A binder at this site has to grip a helical surface crowded with carboxylates, broken up by a few basic residues and tyrosines. Burying such charges is costly unless salt bridges or hydrogen bonds replace the water they lose. The target is bacteriohemerythrin from Clostridia, and the binder is an antibody Fv. All structures and binding effects here are computed, not measured.

Target sequence: MFEWKDEYSRNIKEIDDQHKNLLKIGSKLHEILKLKKHEDNYDEIMEILHELRDYTRYHFDCEEKLLEEHGYEDIYLHKFQHKFFLKKLENLELEDVDENQISVIMGLLVFVSDWIVEHILKTDGEYVEYLNSKGVY

Starting design: VH: QVQLKQSGPGLVQPSQSLSITCTVSGFEFKRYRTHWVRQSPGKGLEWLGVIRGRGTTKYNTPFTSRLSINKDNSKSQVFFKMNSLQSNDTAIYYCARQGLGSGRYFDYWGQGTLVTVSA VL: DILLTQSPVILSVSPGERVSFSCRASQSIIVQLHWYQQRTNGSPRLLIKYVNALMDGIPSRFSGSGSGTDFTLSINSVESEDIADYYCQQSDEYPLTFGAGTKLELK

Predicted structure:
Amino acid sequence: MFEWKDEYSRNIKEIDDQHKNLLKIGSKLHEILKLKKHEDNYDEIMEILHELRDYTRYHFDCEEKLLEEHGYEDIYLHKFQHKFFLKKLENLELEDVDENQISVIMGLLVFVSDWIVEHILKTDGEYVEYLNSKGVY
Amino acid sequence: QVQLKQSGPGLVQPSQSLSITCTVSGFEFKRYRTHWVRQSPGKGLEWLGVIRGRGTTKYNTPFTSRLSINKDNSKSQVFFKMNSLQSNDTAIYYCARQGLGSGRYFDYWGQGTLVTVSA
Amino acid sequence: DILLTQSPVILSVSPGERVSFSCRASQSIIVQLHWYQQRTNGSPRLLIKYVNALMDGIPSRFSGSGSGTDFTLSINSVESEDIADYYCQQSDEYPLTFGAGTKLELK
Repeated sequence: MFEWKDEYSRNIKEIDDQHKNLLKIGSKLHEILKLKKHEDNYDEIMEILHELRDYTRYHFDCEEKLLEEHGYEDIYLHKFQHKFFLKKLENLELEDVDENQISVIMGLLVFVSDWIVEHILKTDGEYVEYLNSKGVY
Repeated sequence: QVQLKQSGPGLVQPSQSLSITCTVSGFEFKRYRTHWVRQSPGKGLEWLGVIRGRGTTKYNTPFTSRLSINKDNSKSQVFFKMNSLQSNDTAIYYCARQGLGSGRYFDYWGQGTLVTVSA
Repeated sequence: DILLTQSPVILSVSPGERVSFSCRASQSIIVQLHWYQQRTNGSPRLLIKYVNALMDGIPSRFSGSGSGTDFTLSINSVESEDIADYYCQQSDEYPLTFGAGTKLELK
């Protein structure tokens, strides 16, 4: 589910490394589901959600800065998608994890997995070609 | 403003227990994670453990048998207790805050408590 | 446990010089590396999170770079207030670990 695949590479080392780290954080939630699903994992789930949101904000800031520095004019769509994802993560932190830990974990896993893969393959492909044409790798 | 204030310095005799209280202010303490880190000439900065928002703990392996971290949300206090101290436990002990919604790094630190274990 | 090796142990520089601090991890931590400053008689102060993201209030003369196992903290023009010990810390896995530090001093 959260495994790095060579096809995810967008030929920009900093961005690829950051995507790998996003996947690694996501895999921690998957481990709870596989190994500890019969325990109360509230504190561990919240720790992972907080790490995911904090790192995702860092990653988005890096991405947006890179695009701004190289004059990518259609950055507004990326900023909107980034804001939407961060808002979704924030809302999950406010939900009652105690009542539905497995459901929260599954919902988050599906959302993060689908978003990361689709965002990497679809949206980032367009700006990556632009950045590569400017010599950014 | 955010403050983590630690109990004063301690002179501890060998084989006795160390107790330090970290009192926090300036933020909604209940949800934050509090870590303990000590600093000694021999081992430098050494992470000891964490207590999380609902009171679960994780300890560095060498300390699991003698370290106990607890908290009282109503008093905004974290309690550090370590048993069976020896001379190599002489160090400055810090409580440190992991920010809400942040990764495992420490944005605010207590002033430190010098603990000396007499020979 | 992930070992962080900092070098050199001591950096002696004149004001205005550029200086770099090295931190090497015993295994890849990708970008899970943070930098702290500790002045004499003070507590550690977080300077940089995730290799290169400066904390609020940290002067822009500080910067960080690296990924994987090799990381660098740089000060592009050292000021007297920068005299301190500098530590790297990894957050990739428990136990959280620190480097042994690099002392920055004036010539």

Numbering is sequential along each chain. Binder residues carry VH or VL, and all others belong to the target. Each trial builds on the parent, the best design so far.

Trial 1 puts lysine in place of VH Arg52, which lies against Asp43 and forms salt bridges with Glu44 and Glu47, and serine in place of VH Leu100, which rests on His50. The variant shows a large predicted loss in affinity and is dropped. It cannot be placed reliably on the target, so contacts do not explain why.

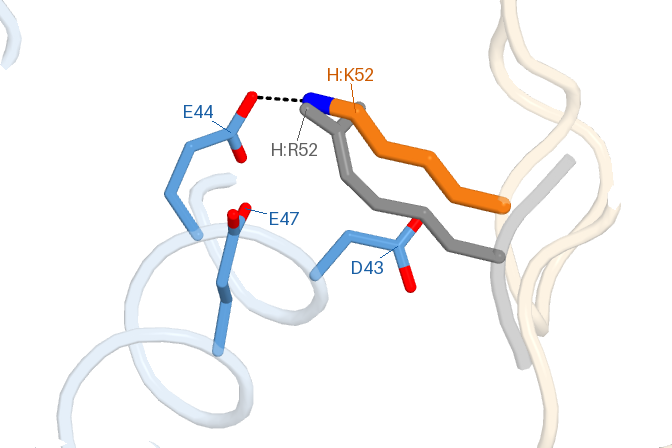
Lysine (orange) in place of VH Arg52 (gray), with target Asp43, Glu44 and Glu47 in blue. Here and below, any dashes link polar atoms that lie close in one sampled model; the text goes by what most predictions agree on, which may be fewer bonds.

Trial 2 puts tyrosine in place of VH Gly101 and glycine in place of VH Ser102, both of which only graze the helix around His50 and Asp54. Versus the parent, predicted binding is better, and both substitutions are kept. VH Tyr101 covers His50, Arg53 and Asp54. The added packing plausibly helps, though the two effects cannot be separated.

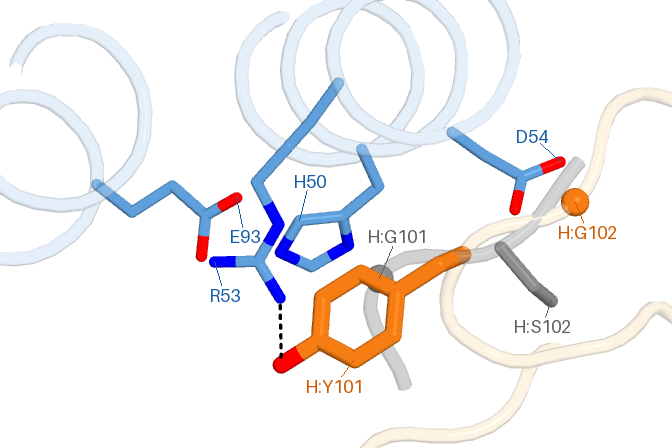
Tyrosine in place of VH Gly101 and glycine in place of VH Ser102, with His50, Arg53 and Asp54.

Trial 3 puts serine in place of VL Asp92, the salt-bridge partner of Lys24. Binding is expected to weaken, so the parent stands. Serine merely brushes Lys28, and the missing charge pair is the likely cost.

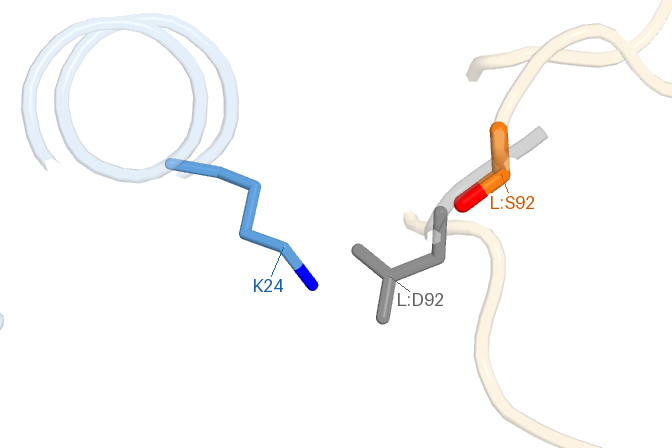
Serine in place of VL Asp92, with Lys24.

Trial 4 puts histidine in place of VH Tyr101, which covers His50, Arg53 and Asp54. The result is a computed loss in affinity, and tyrosine stays. Histidine packs against Arg53 alone, suggesting that its ring is too small to span the patch.

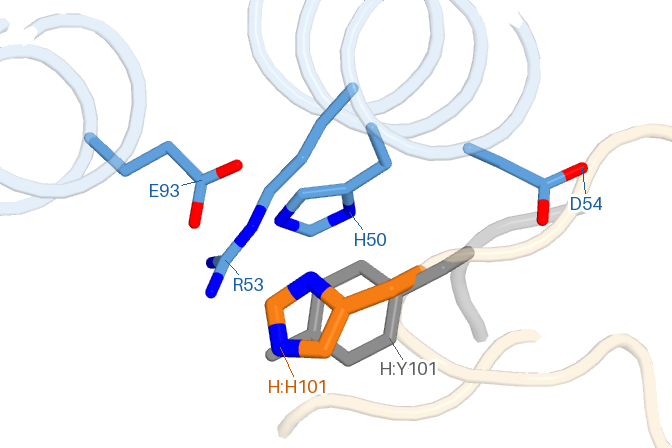
Histidine in place of VH Tyr101, with His50, Arg53 and Asp54.

Trial 5 puts tyrosine in place of VH Arg52, which touches Asp43, and tryptophan in place of VH Arg104, which pairs with Glu47 near the like charge of Lys28. Against the parent, the variant is predicted to be far worse and is discarded. No dependable complex emerges. Removing two positive charges from an acidic interface may be too much.

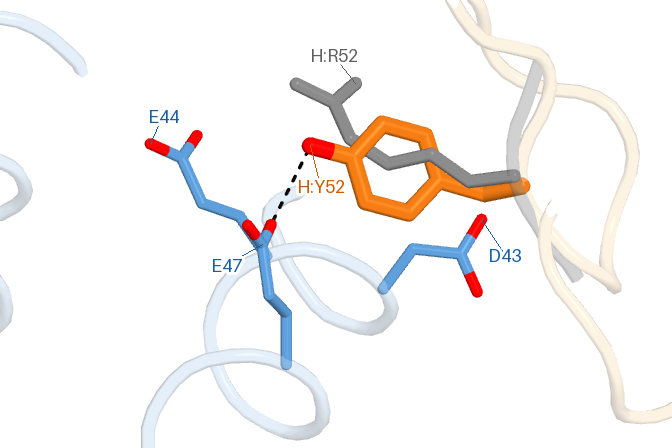
Tyrosine in place of VH Arg52, with Asp43, Glu44 and Glu47.

Trial 6 puts arginine in place of VH Gly102, which skims Glu51 and Asp54. Modelled binding is reduced, and glycine stays. The arginine forms a salt bridge with Asp54 but approaches Arg57, while VH Arg54 loses its bridge to Asp98. Repulsion and rearrangement may outweigh the new pairing.

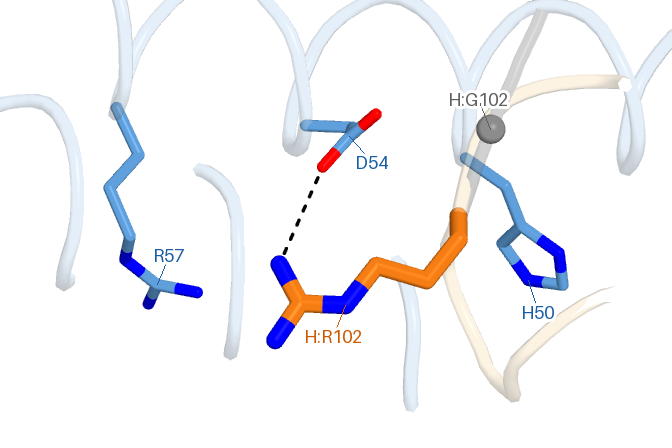
Arginine in place of VH Gly102, with His50, Asp54 and Arg57.

Trial 7 puts glutamate in place of both VH Arg54, which contacts Tyr42, Asp43 and Asp98, and VL Tyr94, which hydrogen-bonds to Glu47. A large loss in affinity is predicted, and neither is kept. The binding geometry is uncertain, but both new carboxylates would probably face acidic residues.

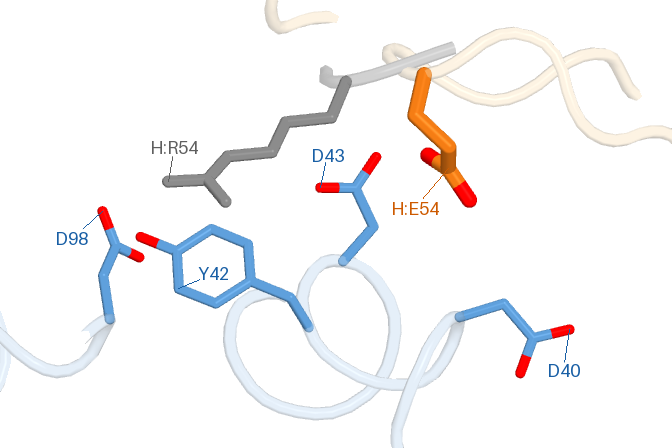
Glutamate in place of VH Arg54, with Tyr42, Asp43 and Asp98.

Trial 8 puts leucine in place of that same VH Arg54 and tryptophan in place of VH Tyr101, which covers His50, Arg53 and Asp54. Predicted binding is about equivalent, so the parent remains. Leucine keeps the Tyr42 and Asp43 contacts without the Asp98 bridge, and tryptophan lies on His50, Arg53 and Glu93. Both may be tolerated, or their effects may cancel.

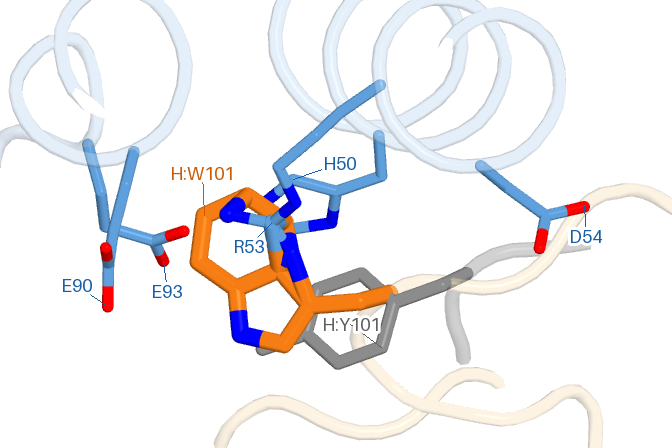
Tryptophan in place of VH Tyr101, with His50, Arg53 and Glu93.

Trial 9 puts glutamate in place of VH Gly55, which grazes Asp43, and proline in place of VH Gly102, which skims Glu51 and Asp54. Computed binding is greatly reduced, and both are dropped. Neither new residue holds a contact, and VH Arg54 and VH Thr56 lose their backbone hydrogen bonds with Asp43. Charge repulsion or loop distortion could be responsible.

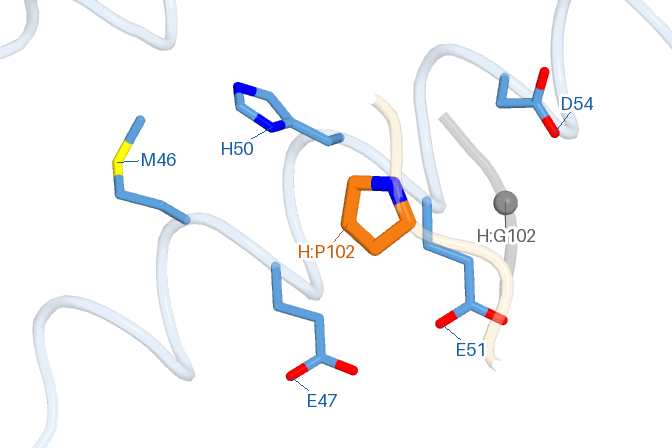
Proline in place of VH Gly102, with His50, Glu51 and Asp54.

Trial 10 puts asparagine in place of VL Gln32, which hydrogen-bonds to Asn21. The variant shows a predicted gain in affinity and becomes the parent. The shorter amide keeps that bond, while VH Arg33 gains contact with His50 and other polar contacts disappear. The Fv may settle differently, but the local contact does not explain the gain.

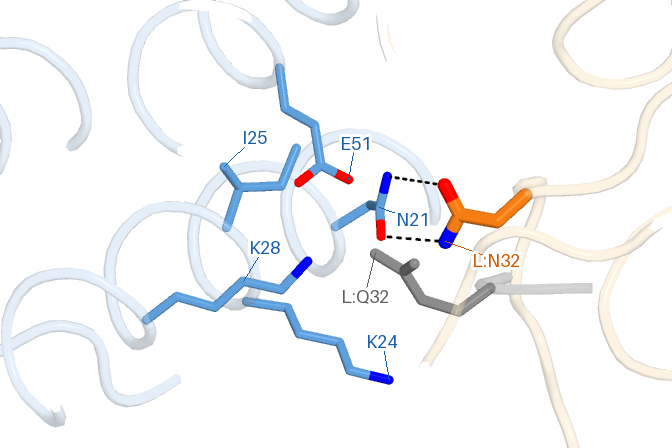
Asparagine in place of VL Gln32, with Asn21, Lys24 and Glu51.

Trial 11 puts alanine in place of VH Gly103, which has a backbone hydrogen bond with Asp54, and aspartate in place of VL Asn52, which hydrogen-bonds to Tyr58. Versus the parent, predicted binding is far worse, and neither is kept. With no trustworthy structure, crowding in the loop and added negative charge are only possible causes.

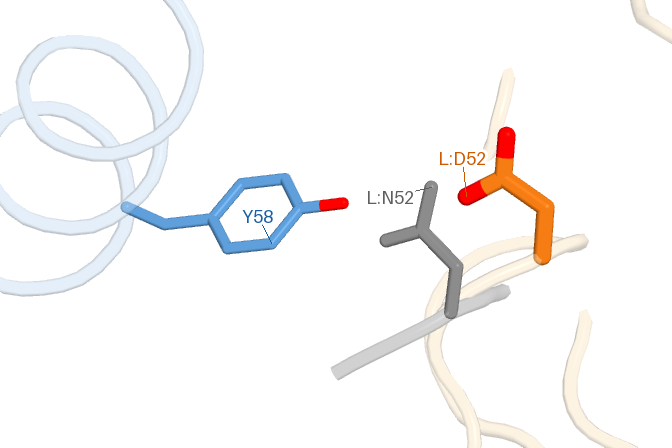
Aspartate in place of VL Asn52, with Tyr58.

Trial 12 puts aspartate in place of VH Gly103, next to Asp54, and threonine in place of VL Tyr50, which lies across Asp54, Tyr55 and Tyr58. Binding is expected to fall sharply, so the parent stands. The complex cannot be modelled with confidence, though an acid beside Asp54 and the loss of a ring could each hurt.

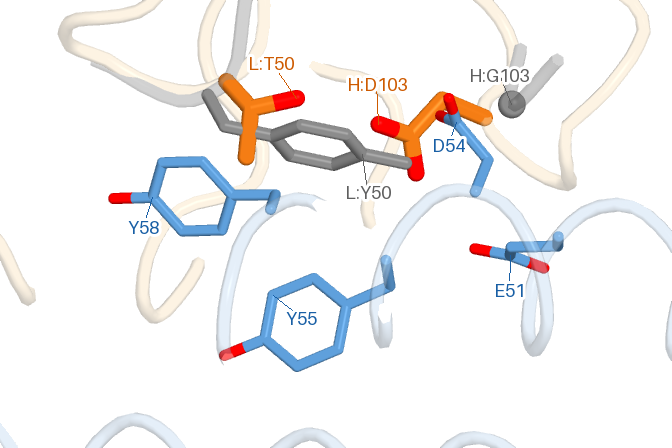
Threonine in place of VL Tyr50 and aspartate in place of VH Gly103, overlaid on the parent's pose, with Asp54, Tyr55 and Tyr58.

Trial 13 puts tyrosine in place of VH Arg52, which touches Asp43 and pairs with Glu47, and threonine in place of VL Val31, which rests on Tyr55. Computed affinity rises, and both carry forward. Tyrosine lies along Asp43, Glu44 and Glu47, hydrogen-bonding to the last. Threonine hydrogen-bonds to Tyr55, and VH Lys58 gains a salt bridge with Glu44. Either substitution may drive the gain. In hindsight, trial 5 may reflect the change at VH Arg104, although its parent differs.

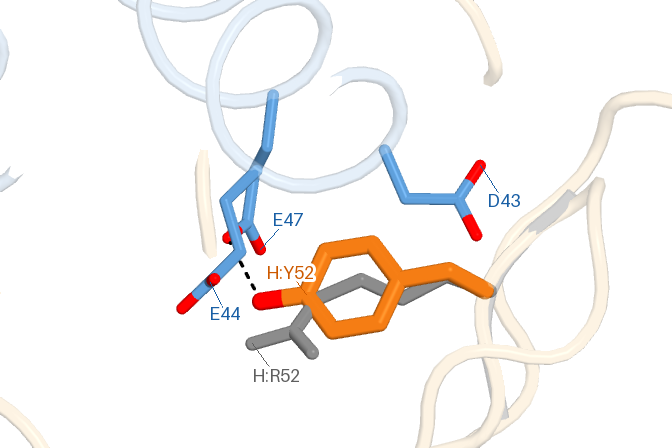
Tyrosine in place of VH Arg52, with Asp43, Glu44 and Glu47.

Trial 14 puts leucine in place of VH Gly103 and valine back in place of VL Thr31, the hydrogen-bond partners of Asp54 and Tyr55 respectively. Modelled binding is reduced, and both are dropped. Leucine presses against Glu51, Asp54 and Tyr55, and valine against Asp17 and Asn21. Both hydrogen bonds vanish, as do backbone bonds between VH and Asp43, and the added packing apparently cannot compensate.

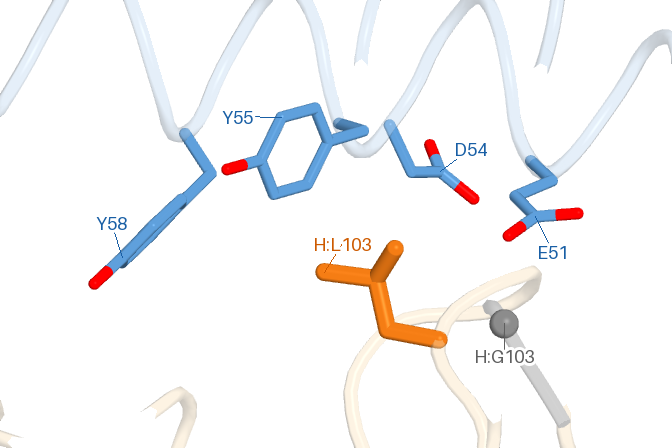
Leucine in place of VH Gly103, with Glu51, Asp54 and Tyr55.

Trial 15 puts proline in place of VL Tyr50, which lies across Asp54, Tyr55 and Tyr58 and hydrogen-bonds with Asp54 and Tyr58. The predicted loss in affinity is large, and tyrosine stays. Proline retains only packing against Tyr58, which suggests that the ring and hydrogen bonds anchor this region.

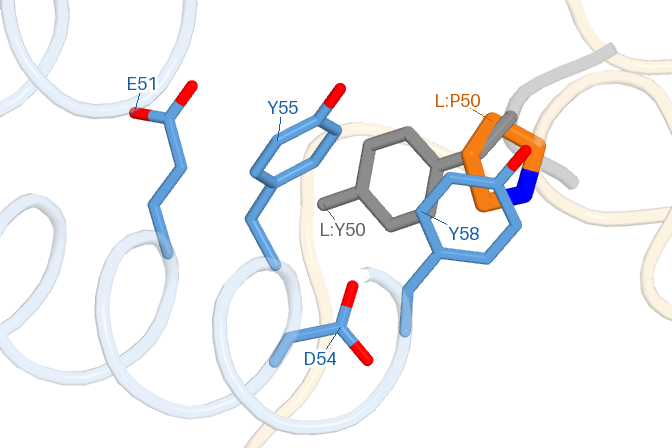
Proline in place of VL Tyr50, with Asp54, Tyr55 and Tyr58.

Trial 16 puts glutamine in place of VH Tyr52, which lines Asp43, Glu44 and Glu47, and isoleucine in place of VH Lys58, the partner of Glu44. Computed binding is about equivalent to that of the parent, which remains. Glutamine still touches Asp43 and hydrogen-bonds to Glu47, while isoleucine makes no lasting contact. The Glu44 bridge therefore seems dispensable.

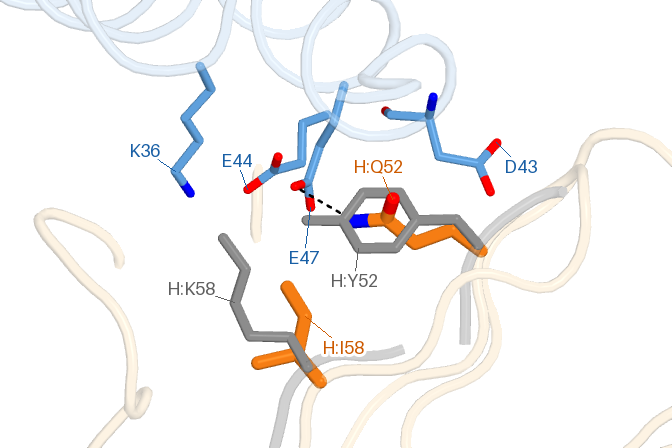
Glutamine in place of VH Tyr52 and isoleucine in place of VH Lys58, with Asp43, Glu44 and Glu47.

Trial 17 puts tryptophan in place of both VH Tyr101, on His50 and Arg53, and VL Tyr50, on Asp54, Tyr55 and Tyr58. Predicted binding is essentially unchanged, and the parent is retained. Both indoles preserve the old contacts, including the hydrogen bond to Asp54, so either large aromatic appears to serve.

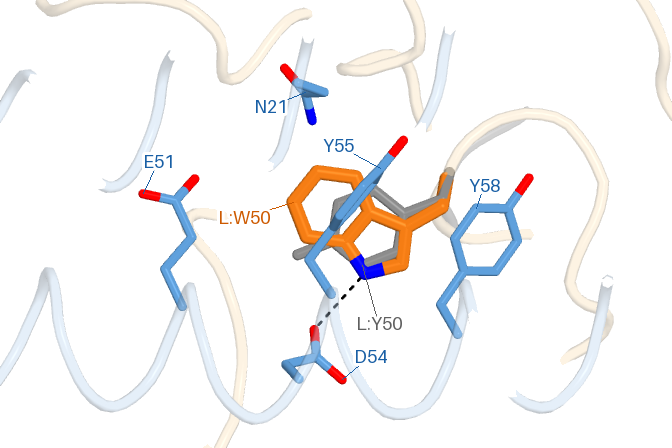
Tryptophan in place of VL Tyr50, with Glu51, Asp54, Tyr55 and Tyr58.

The best design comes from trial 13 and carries VH Tyr52, VH Tyr101, VH Gly102, VL Thr31 and VL Asn32. It is predicted to bind far better than the starting design, with a confidently modelled interface.

Final design: VH: QVQLKQSGPGLVQPSQSLSITCTVSGFEFKRYRTHWVRQSPGKGLEWLGVIYGRGTTKYNTPFTSRLSINKDNSKSQVFFKMNSLQSNDTAIYYCARQGLYGGRYFDYWGQGTLVTVSA VL: DILLTQSPVILSVSPGERVSFSCRASQSIITNLHWYQQRTNGSPRLLIKYVNALMDGIPSRFSGSGSGTDFTLSINSVESEDIADYYCQQSDEYPLTFGAGTKLELK

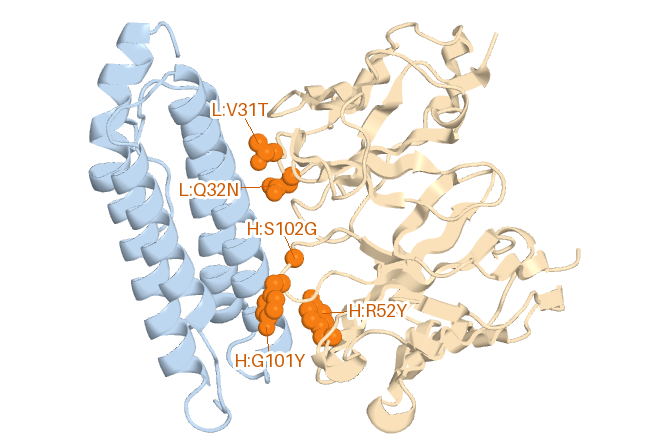
The final complex, with the target pale blue, the binder pale orange and the substituted side chains as orange spheres.

The predictions favor large aromatics at two positions: VH 101, over His50 and Arg53, and VL 50, where the ring spans Tyr55 and Tyr58 and the side chain donates a hydrogen bond to Asp54. They also favor aspartate at VL 92 opposite Lys24 and a short amide at VL 32 beside Asn21. Paired substitutions support, less directly, a neutral hydrogen-bond donor to Glu47 at VH 52, threonine at VL 31 and glycine at VH 103. Glycine is also preferred to arginine at VH 102, so an extra salt bridge is no guarantee of a gain. The changes to avoid, on these predictions, are shrinking either aromatic, adding bulk at VH 102 or VH 103 and, probably, adding carboxylates that face this acidic surface.